A phenylalanine on a loop near the start of the chain marks one side of the binding site on this target, a DUF2267 domain-containing protein from Amycolatopsis. Beside it runs a largely helical surface of nonpolar side chains interspersed with arginines. The binder is a 78-residue minibinder.

Target sequence: MSVHTDPFARAESTARAWLALVGRELGTDDRVLAHRVLRAWLHGVRDRLPVGPAVRFAAQLPVLLRGEFFDGWNPARVPVPGDVAEFCEQFAAEAGIHQSQVADAVTAVGAALDTSCSAGNLGHVLAALPHPLRTLLTPVAGEPVRTGEGNGR

Starting design: MSIEELAKVLKEKLGFENADDPEVLERALETIERFKEHYGLTEEEFEKKLDSAIVKGFIMHAYLLAALGEYEEYDFDQ

The two are predicted to dock like this:
Amino acid sequence: MSVHTDPFARAESTARAWLALVGRELGTDDRVLAHRVLRAWLHGVRDRLPVGPAVRFAAQLPVLLRGEFFDGWNPARVPVPGDVAEFCEQFAAEAGIHQSQVADAVTAVGAALDTSCSAGNLGHVLAALPHPLRTLLTPVAGEPVRTGEGNGR
Amino acid sequence: MSIEELAKVLKEKLGFENADDPEVLERALETIERFKEHYGLTEEEFEKKLDSAIVKGFIMHAYLLAALGEYEEYDFDQ
């Protein structure tokens, strides 16, 4: 009989699988970095969505990542302005990366989420974002950032 | 968990100062009970985990779904 010391063991395994995919897309085995990058993506996007779309997107996340998504959220103050420069600055600060790395990191998370989420769900989230952020955050035709796939024109 | 306990958690731990609508709180509790049942948590186990990110995030999510009228779409299997 299975011991019930951790009722969330399956949820933890699912979250680890998502983080492993983010790490693969980033080209790193550093799970702490992959986690910070995913968390920065979730928080940056969450804060720039209206409350309804944010709550609906959270339902598509593994339950542990839903906890991360909502951590520190103030729904009374969203959506914040959709300024791309400020998004990238805040993303870099939270993820602990240089601002020049943000575009590649965003692309890596987008690719991981496009694989992990049910079909169309990432598209619905992106459609709810301000247009300048939508351009930055949209995965290019399924092309990974750094693999041998074709050009994402 | 009681409506009074949920309102206290929402206000004191999660920052929802106006979490006072009993209809919204009752709907959120229904979702919270399904969560406890799905994960096999007793009330005592759930209360011990109230400070965890997973339980706090779930409570916030259940409350907001109820407040927005969208509580019917919750899926625990992700």
């Amino acid at each position: 009989m299975s011991v019930h010391t951790d009722p969330f063991a399956r949820a933890e395994s699912t979250a680890r699988a998502w983080l492993a995919l983010v790490g693969r897309e980033l080209g790193t085995d550093d799970r702490v970095l992959a986690h910070r990058v995913l968390r920065a993506w979730l928080h940056g996007v969450r804060d720039r969505l209206p409350v309804g779309p944010a709550v609906r997107f959270a339902a598509q996340l593994p339950v542990l990542l839903r906890g991360e998504f909502f951590d520190g959220w103030n729904p009374a103050r969203v959506p914040v302005p959709g300024d791309v420069a400020e998004f990238c600055e805040q993303f870099a600060a939270e993820a602990g990366i240089h601002q020049s790395q943000v575009a590649d990191a965003v692309t890596a998370v987008g690719a991981a989420l496009d694989t992990s989420c049910s079909a169309g769900n990432l598209g619905h989230v992106l459609a709810a974002l301000p247009h300048p952020l939508r351009t930055l955050l949209t995965p290019v035709a399924g092309e990974p950032v750094r693999t041998g796939e074709g050009n994402g024109r | 968990m009681s409506i009074e306990e949920l309102a206290k958690v929402l206000k004191e731990k999660l920052g929802f100062e106006n979490a006072d609508d009993p209809e919204v709180l009752e709907r959120a509790l229904e979702t919270i009970e399904r969560f406890k049942e799905h994960y096999g948590l007793t009330e005592e186990e759930f209360e011990k985990k109230l400070d965890s990110a997973i339980v706090k995030g779930f409570i916030m999510h259940a409350y907001l779904l109820a407040a927005l009228g969208e509580y019917e779409e919750y899926d625990f299997d992700q």

Every structure and outcome here comes from computation, and none from experiment. Each round makes substitutions in the working design, meaning the best so far. Target residues are always marked as such, and all others belong to the binder.

## Round 1: positions 61 and 78

Plainly, do His61 to Ile and Gln78 to Asn help or harm binding?

Result: They are predicted to harm it greatly, so the starting design stays. In helix 4, His61 hydrogen-bonds to the backbone of target Val55. Isoleucine still rests against target Ala58, Ala59 and Phe70 but cannot make that bond. Its loss is a plausible cause, though the terminal residue changes too, with Asn78 bonding to the backbone of target Gln60.

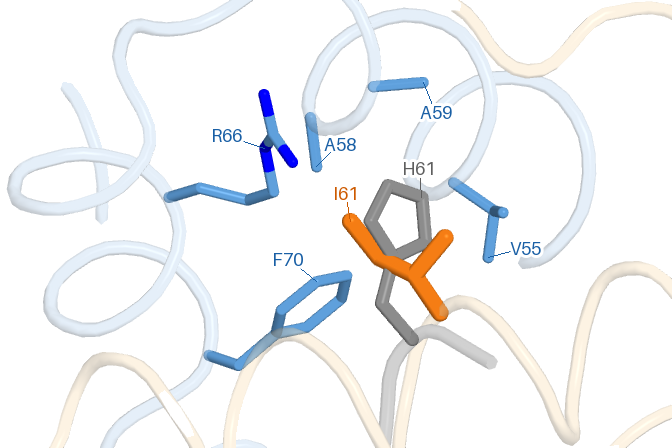
His61 to Ile, with the old side chain gray, the new one orange, and target Val55, Ala58, Ala59, Arg66 and Phe70 blue. These views use one predicted model apiece and draw its polar contacts as dashes; a bond that most other predictions lack is treated as absent in the text.

## Round 2: positions 49, 54, 60 and 70

Briefly, what of binding with Lys49 to Val, Ile54 to Met, Met60 to Phe and Glu70 to Tyr?

Result: Predicted binding is severely impaired, and the set is dropped. Beforehand, Lys49 and Ile54 meet target Phe8, Met60 lies against target Phe70 and Trp73, and Glu70 forms a salt bridge with target Arg56. The variant cannot be placed reliably, so which disruption matters is unknown.

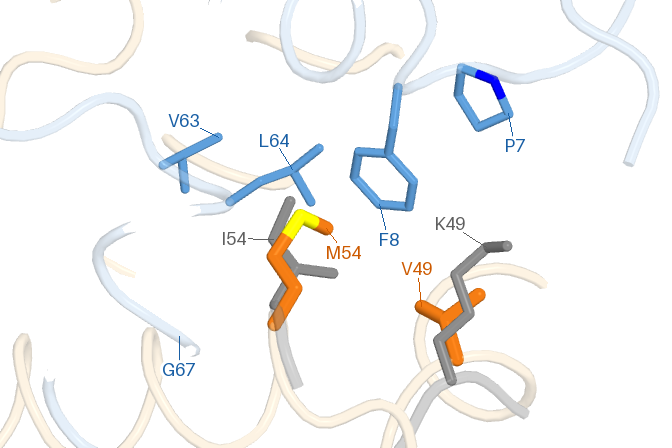
Ile54 to Met and Lys49 to Val near target Pro7, Phe8, Val63 and Leu64.

## Round 3: positions 39 and 64

How do Tyr39 to Phe and Leu64 to Val alter recognition of the target?

Result: Modelled recognition worsens, and neither is kept. Residue 39, in helix 2, loses contact with target Phe8. Val64 still reaches target Val55 and Trp73, but valine is shorter than leucine and less suited to a helix. Either substitution could be responsible.

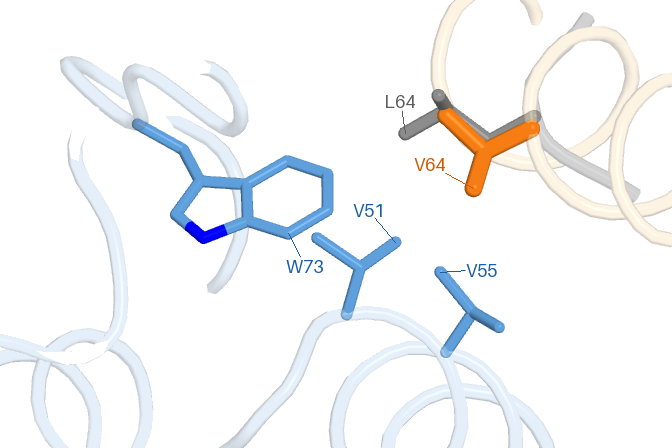
Leu64 to Val beside target Val51, Val55 and Trp73.

## Round 4: positions 35, 65, 68 and 70

What do Phe35 to Val, Leu65 to Ala, Leu68 to Ile and Glu70 to Arg do to binding?

Result: They sharply weaken computed binding and are discarded. Phe35 normally touches target Phe8, while both leucines cover target Val55. No dependable complex emerges, but thinner nonpolar packing and a positive charge facing target Arg56 may both contribute.

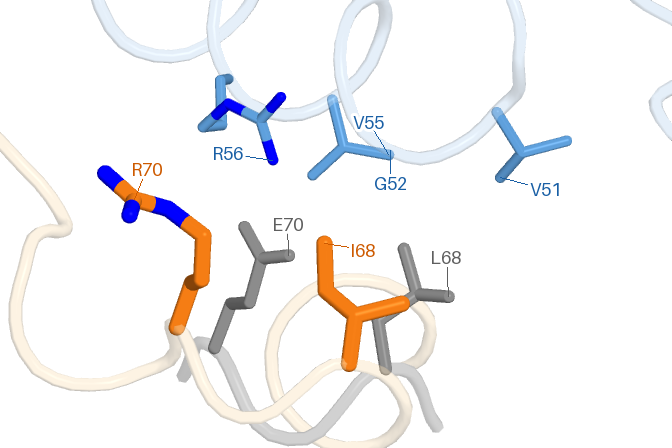
Leu68 to Ile and Glu70 to Arg near target Gly52, Val55 and Arg56.

## Round 5: position 57

Would Gly57 to Leu make the binder better?

Result: Probably not; the prediction is far worse, and glycine stays. Gly57 sits where helix 4 skims target Gly67 and Phe70. With leucine, the binder's placement becomes uncertain, which suggests there is no room for a bulky side chain between the two helices.

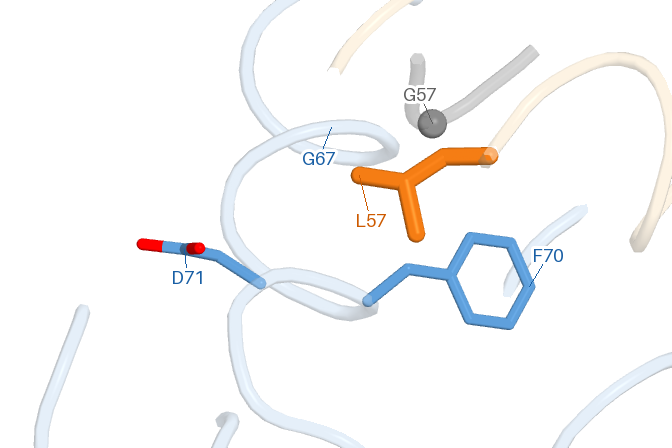
Gly57 to Leu beside target Gly67, Phe70 and Asp71.

## Round 6: positions 41, 55, 70 and 78

Do Leu41 to Phe, Val55 to Ala, Glu70 to Gln and Gln78 to Met help or harm binding?

Result: They harm predicted binding and are left behind. Phe41 gains contact with target Phe8, but residues 35, 39 and 55 all lose it. Neutral Gln70 gives up the salt bridge to target Arg56, and residue 78 remains peripheral. The cost may be shared among these changes.

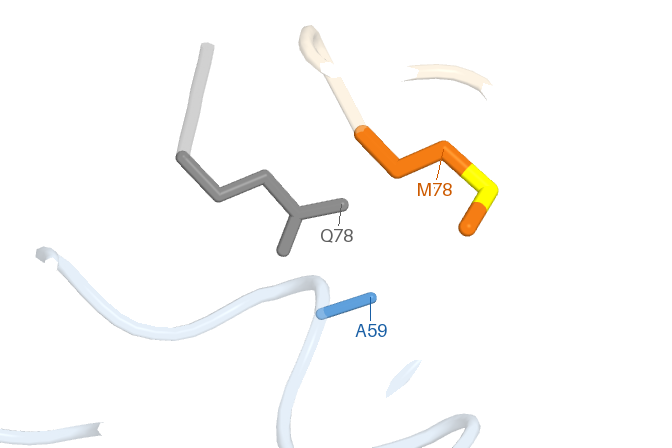
Gln78 to Met near target Ala59, with the old binder laid onto the new pose.

## Round 7: position 53

In brief, what does Ala53 to Leu mean for binding?

Result: It improves predicted binding and joins the working design. Alanine, early in helix 4, only grazes target Gly67. Leucine lies against target Gly67, Glu68 and Asp71, where even acidic residues offer carbon atoms to pack on. That wider contact may supply the gain in this particular design.

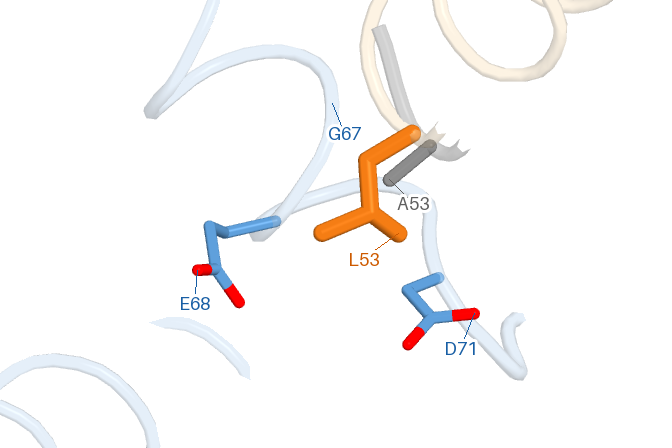
Ala53 to Leu beside target Gly67, Glu68 and Asp71.

## Round 8: position 75

How does Asp75 to Asn alter recognition?

Result: Computed recognition is essentially unchanged, so aspartate stays. In the tail loop, Asn75 bonds through its backbone to target Arg66, which Asp75 only brushes here. Aspartate makes the same bond in the starting design, so it seems to need neither side chain in particular.

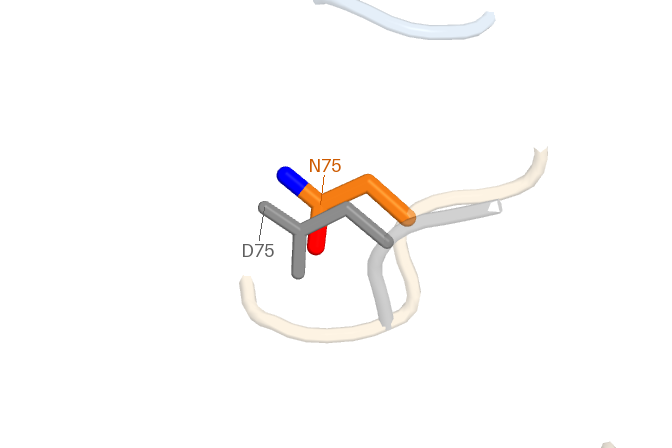
Asp75 to Asn, with no target residue close enough to be drawn.

## Round 9: position 41

What does Leu41 to Met do to binding?

Result: Nothing notable; predicted binding holds steady, and leucine remains. From its loop, Leu41 touches target Pro7, and flexible methionine also reaches target Phe8. Several binder residues already surround that ring, so another may add little.

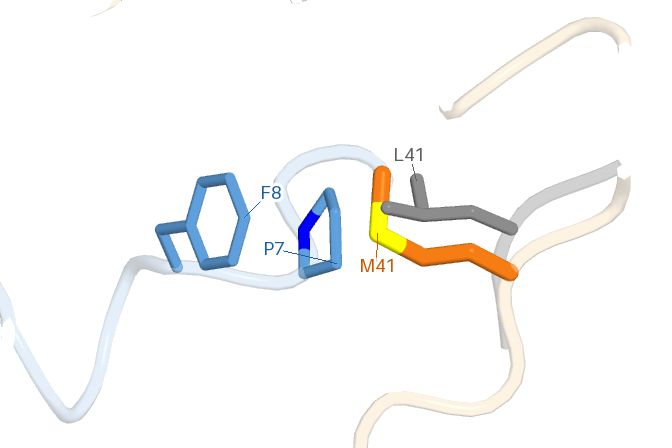
Leu41 to Met beside target Pro7 and Phe8.

## Round 10: position 60

Would Met60 to Phe make the binder better?

Result: Probably not; the prediction looks unchanged, and methionine is retained. Both side chains meet target Phe70 and Trp73, and phenylalanine adds target Pro75. This aromatic patch appears to accept either large nonpolar residue, so Phe60 alone is unlikely to explain round 2.

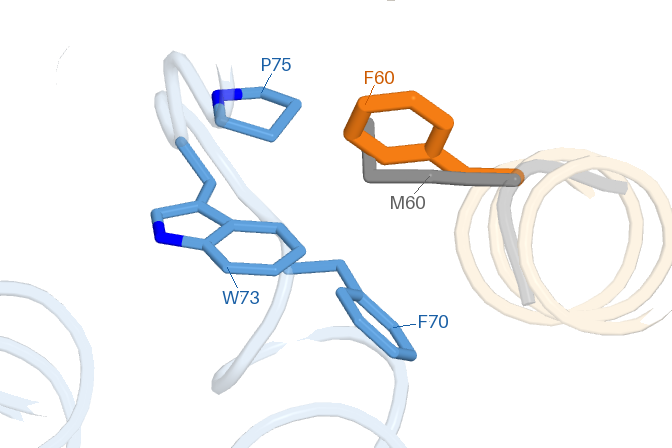
Met60 to Phe beside target Phe70, Trp73 and Pro75.

## Round 11: positions 35, 54, 57 and 70

Do Phe35 to Ser, Ile54 to Phe, Gly57 to Tyr and Glu70 to Asp help or harm binding?

Result: They do great harm in the prediction and are dropped. The original residues 35 and 54 flank target Phe8, and Glu70 pairs with target Arg56. The new contacts cannot be trusted. Crowding at 57 would agree with round 5, although it is not isolated here.

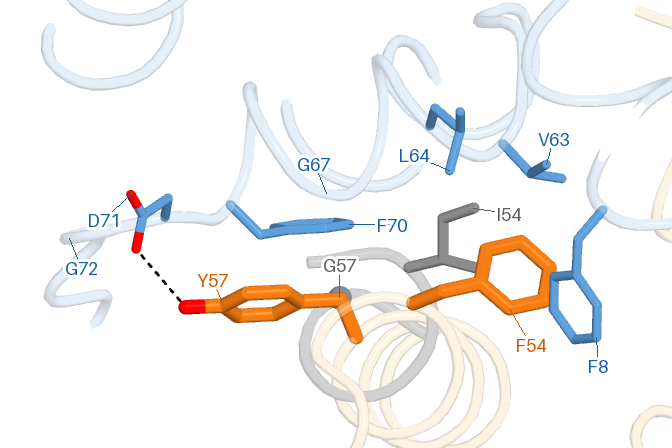
Ile54 to Phe and Gly57 to Tyr near target Phe8, Val63, Leu64, Gly67 and Phe70.

## Round 12: positions 16 and 74

Briefly, how does binding fare with Phe16 to Leu and Tyr74 to Phe?

Result: Modelled binding improves, and both loop substitutions enter the working design. Leu16 keeps the contact with target Pro75, while Phe74, lacking a hydroxyl, loses the hydrogen bond to target Arg66. Met60 also leaves target Trp73, and His61 loses its bond to target Val55 and its contact with target Ala58. These losses do not explain the improvement.

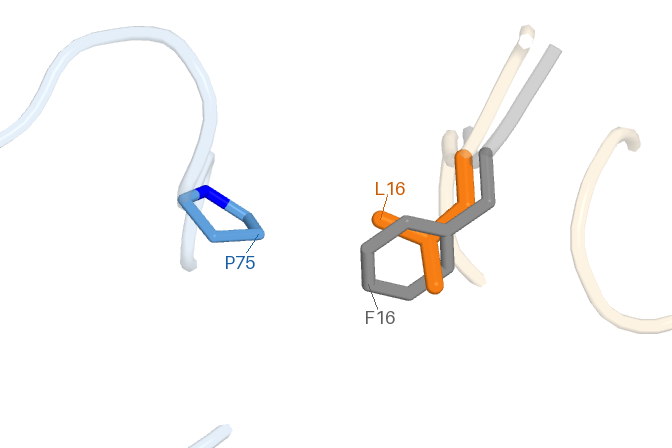
Phe16 to Leu beside target Pro75.

## Round 13: positions 54, 60, 64 and 75

How do Ile54 to Tyr, Met60 to Phe, Leu64 to Pro and Asp75 to Asn alter recognition?

Result: Predicted recognition worsens drastically, with no credible arrangement of the complex, and none is kept. Phe60 and Asn75 are each tolerated alone in earlier rounds, so suspicion falls on the others. Tyrosine may overfill the space by target Phe8, Val63 and Leu64, and proline probably distorts helix 4 where it meets target Val55 and Trp73.

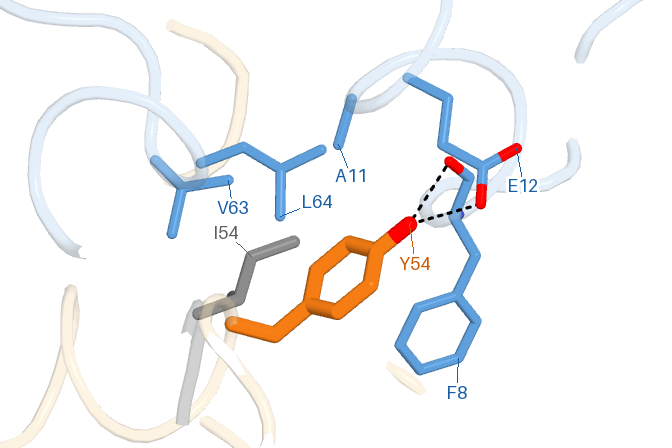
Ile54 to Tyr near target Phe8, Ala11, Val63 and Leu64.

## Round 14: positions 58, 71, 73 and 75

What do Phe58 to Ala, Tyr71 to Glu, Glu73 to Lys and Asp75 to Asn do to binding?

Result: They strengthen predicted binding, and all four are carried forward. Residues 58 and 71 have no consistent target contact before or after. Asn75 adds a hydrogen bond to the backbone of target Ala59, while Lys73 brings a normally unfavorable like charge near target Arg56.

Elsewhere, His61 regains its bond to target Val55, Leu41 reaches target Phe8 and Met60 reaches target Pro75, though Tyr39 and Gln78 lose contacts. No single substitution earns the credit, especially as Asn75 alone is neutral in round 8.

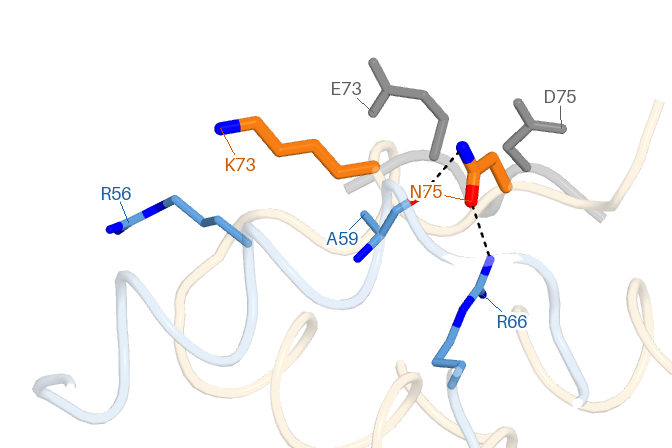
Asp75 to Asn and Glu73 to Lys near target Arg56, Ala59 and Arg66.

## Round 15: position 39

Would Tyr39 to Phe alone make the binder better?

Result: Probably not; computed binding looks the same, and tyrosine stays. Either ring sits against target Phe8 and Val63, so the hydroxyl seems dispensable. This points toward Val64 as the trouble in round 3, although the surrounding design now differs.

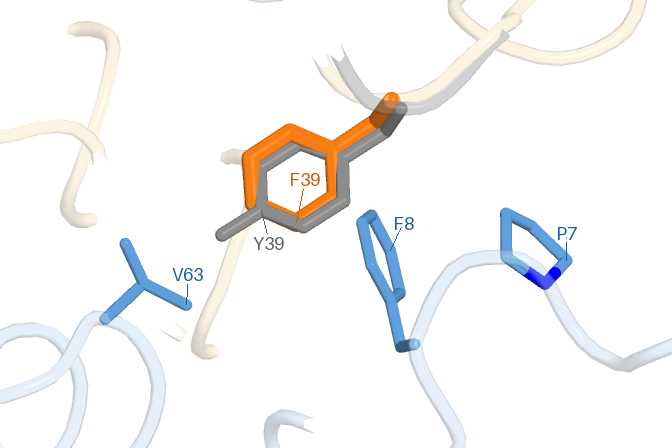
Tyr39 to Phe beside target Pro7, Phe8 and Val63.

## Round 16: position 53

Plainly, does Leu53 to Ser help or harm binding?

Result: Neither, really, by prediction, so leucine remains. Serine touches target Gly67 but gives up target Glu68 and Asp71. Meanwhile Met1 and Val9 replace Leu16 and Met60 against target Pro75. That shift may compensate, or leucine's reach may matter less than round 7 suggests.

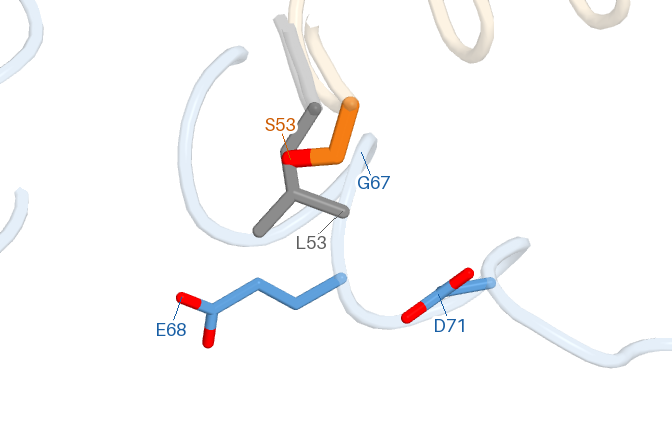
Leu53 to Ser beside target Gly67, Glu68 and Asp71.

## Round 17: positions 56, 60, 77 and 78

In short, what of binding with Lys56 to Asn, Met60 to Gln, Asp77 to Pro and Gln78 to Tyr?

Result: Modelled binding is impaired, and the working design stands. Met60 spans target Phe70, Trp73 and Pro75, whereas polar glutamine retains only the first. The other three positions touch the target lightly at most, before or after, making lost nonpolar packing at 60 a likely but unproven cause.

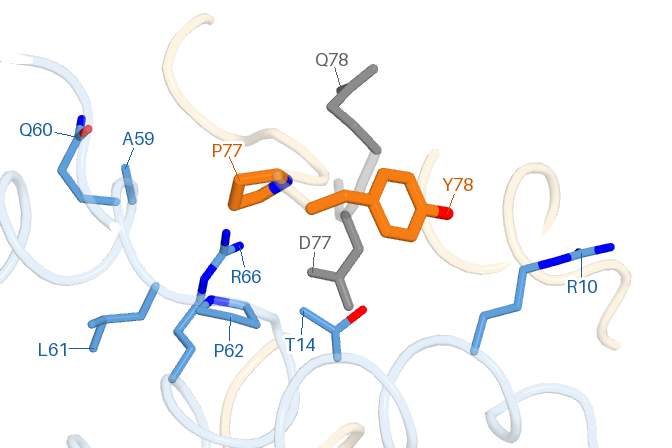
Asp77 to Pro and Gln78 to Tyr near target Arg10, Thr14, Gln60, Pro62 and Arg66.

## Round 18: positions 54 and 74

How do Ile54 to Leu and Phe74 to Lys alter recognition?

Result: Recognition is predicted to worsen, and both are set aside. Leu54 meets the same target residues as isoleucine, Phe8, Val63 and Leu64, but with different branching. Lys74 loses a faint contact with target Arg66, perhaps through charge repulsion. Met60 and His61 also shed some packing, and the two substitutions' effects cannot be separated.

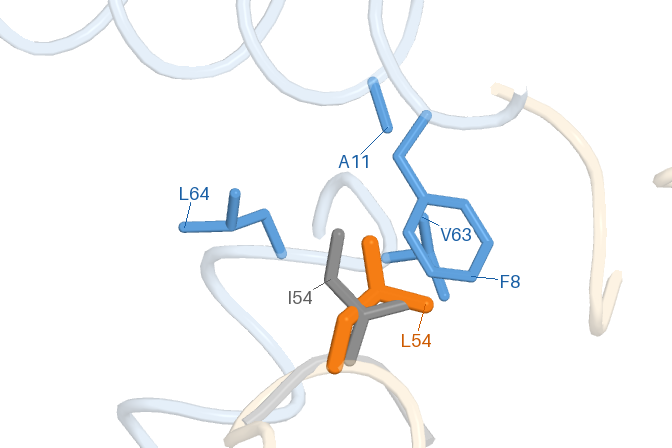
Ile54 to Leu beside target Phe8, Ala11, Val63 and Leu64.

## Round 19: positions 41 and 57

What do Leu41 to Met and Gly57 to Leu do to binding?

Result: They greatly weaken predicted binding and are not adopted. The binder no longer settles reliably on the target. Since Met41 alone is neutral in round 9 and Leu57 alone is very damaging in round 5, crowding against target Gly67 and Phe70 is the probable reason.

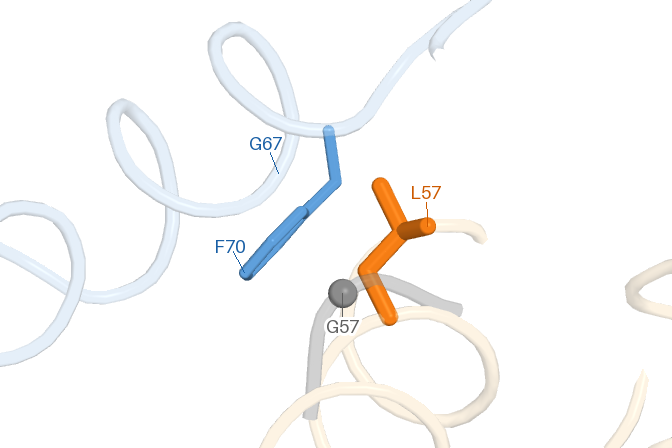
Gly57 to Leu beside target Gly67 and Phe70.

## The resulting design

The best design overall comes from round 14 and is predicted to bind far better than the start. It carries Phe16 to Leu, Ala53 to Leu, Phe58 to Ala, Tyr71 to Glu, Glu73 to Lys, Tyr74 to Phe and Asp75 to Asn, and its interface is modelled with confidence.

Final sequence: MSIEELAKVLKEKLGLENADDPEVLERALETIERFKEHYGLTEEEFEKKLDSLIVKGAIMHAYLLAALGEEEKFNFDQ

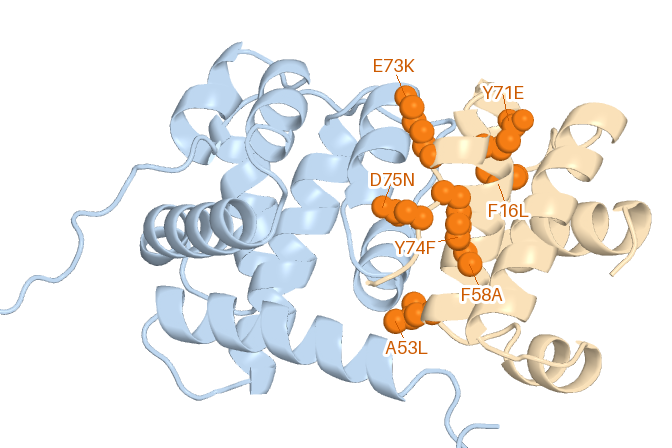
The whole final complex, with the target pale blue, the binder pale orange and side chains that differ from the start as orange spheres.

## What this target wants

The predictions favor a nonpolar cluster around target Phe8, built from Phe35, Tyr39, Leu41, Ile54 and Val55, with Lys49 alongside. Phenylalanine serves about equally at 39, as does methionine at 41. Isoleucine is the safest choice at 54, although its replacements appear only with other substitutions.

Along helix 4, they favor glycine at 57, methionine or phenylalanine at 60 for the target's aromatic patch, a histidine capable of hydrogen bonding at 61, and leucines at 64, 65 and 68 around target Val55. Leucine improves on alanine at 53, yet serine matches it in a later design. In the tail, the favored design pairs Glu70 with target Arg56 and bonds Asn75 to target Ala59 and Arg66.

The clearest thing to avoid is bulk at 57. On the weaker evidence of combined substitutions, the predictions also disfavor proline or valine at 64, a polar residue at 60, and giving up His61, Glu70 or the packing around target Phe8.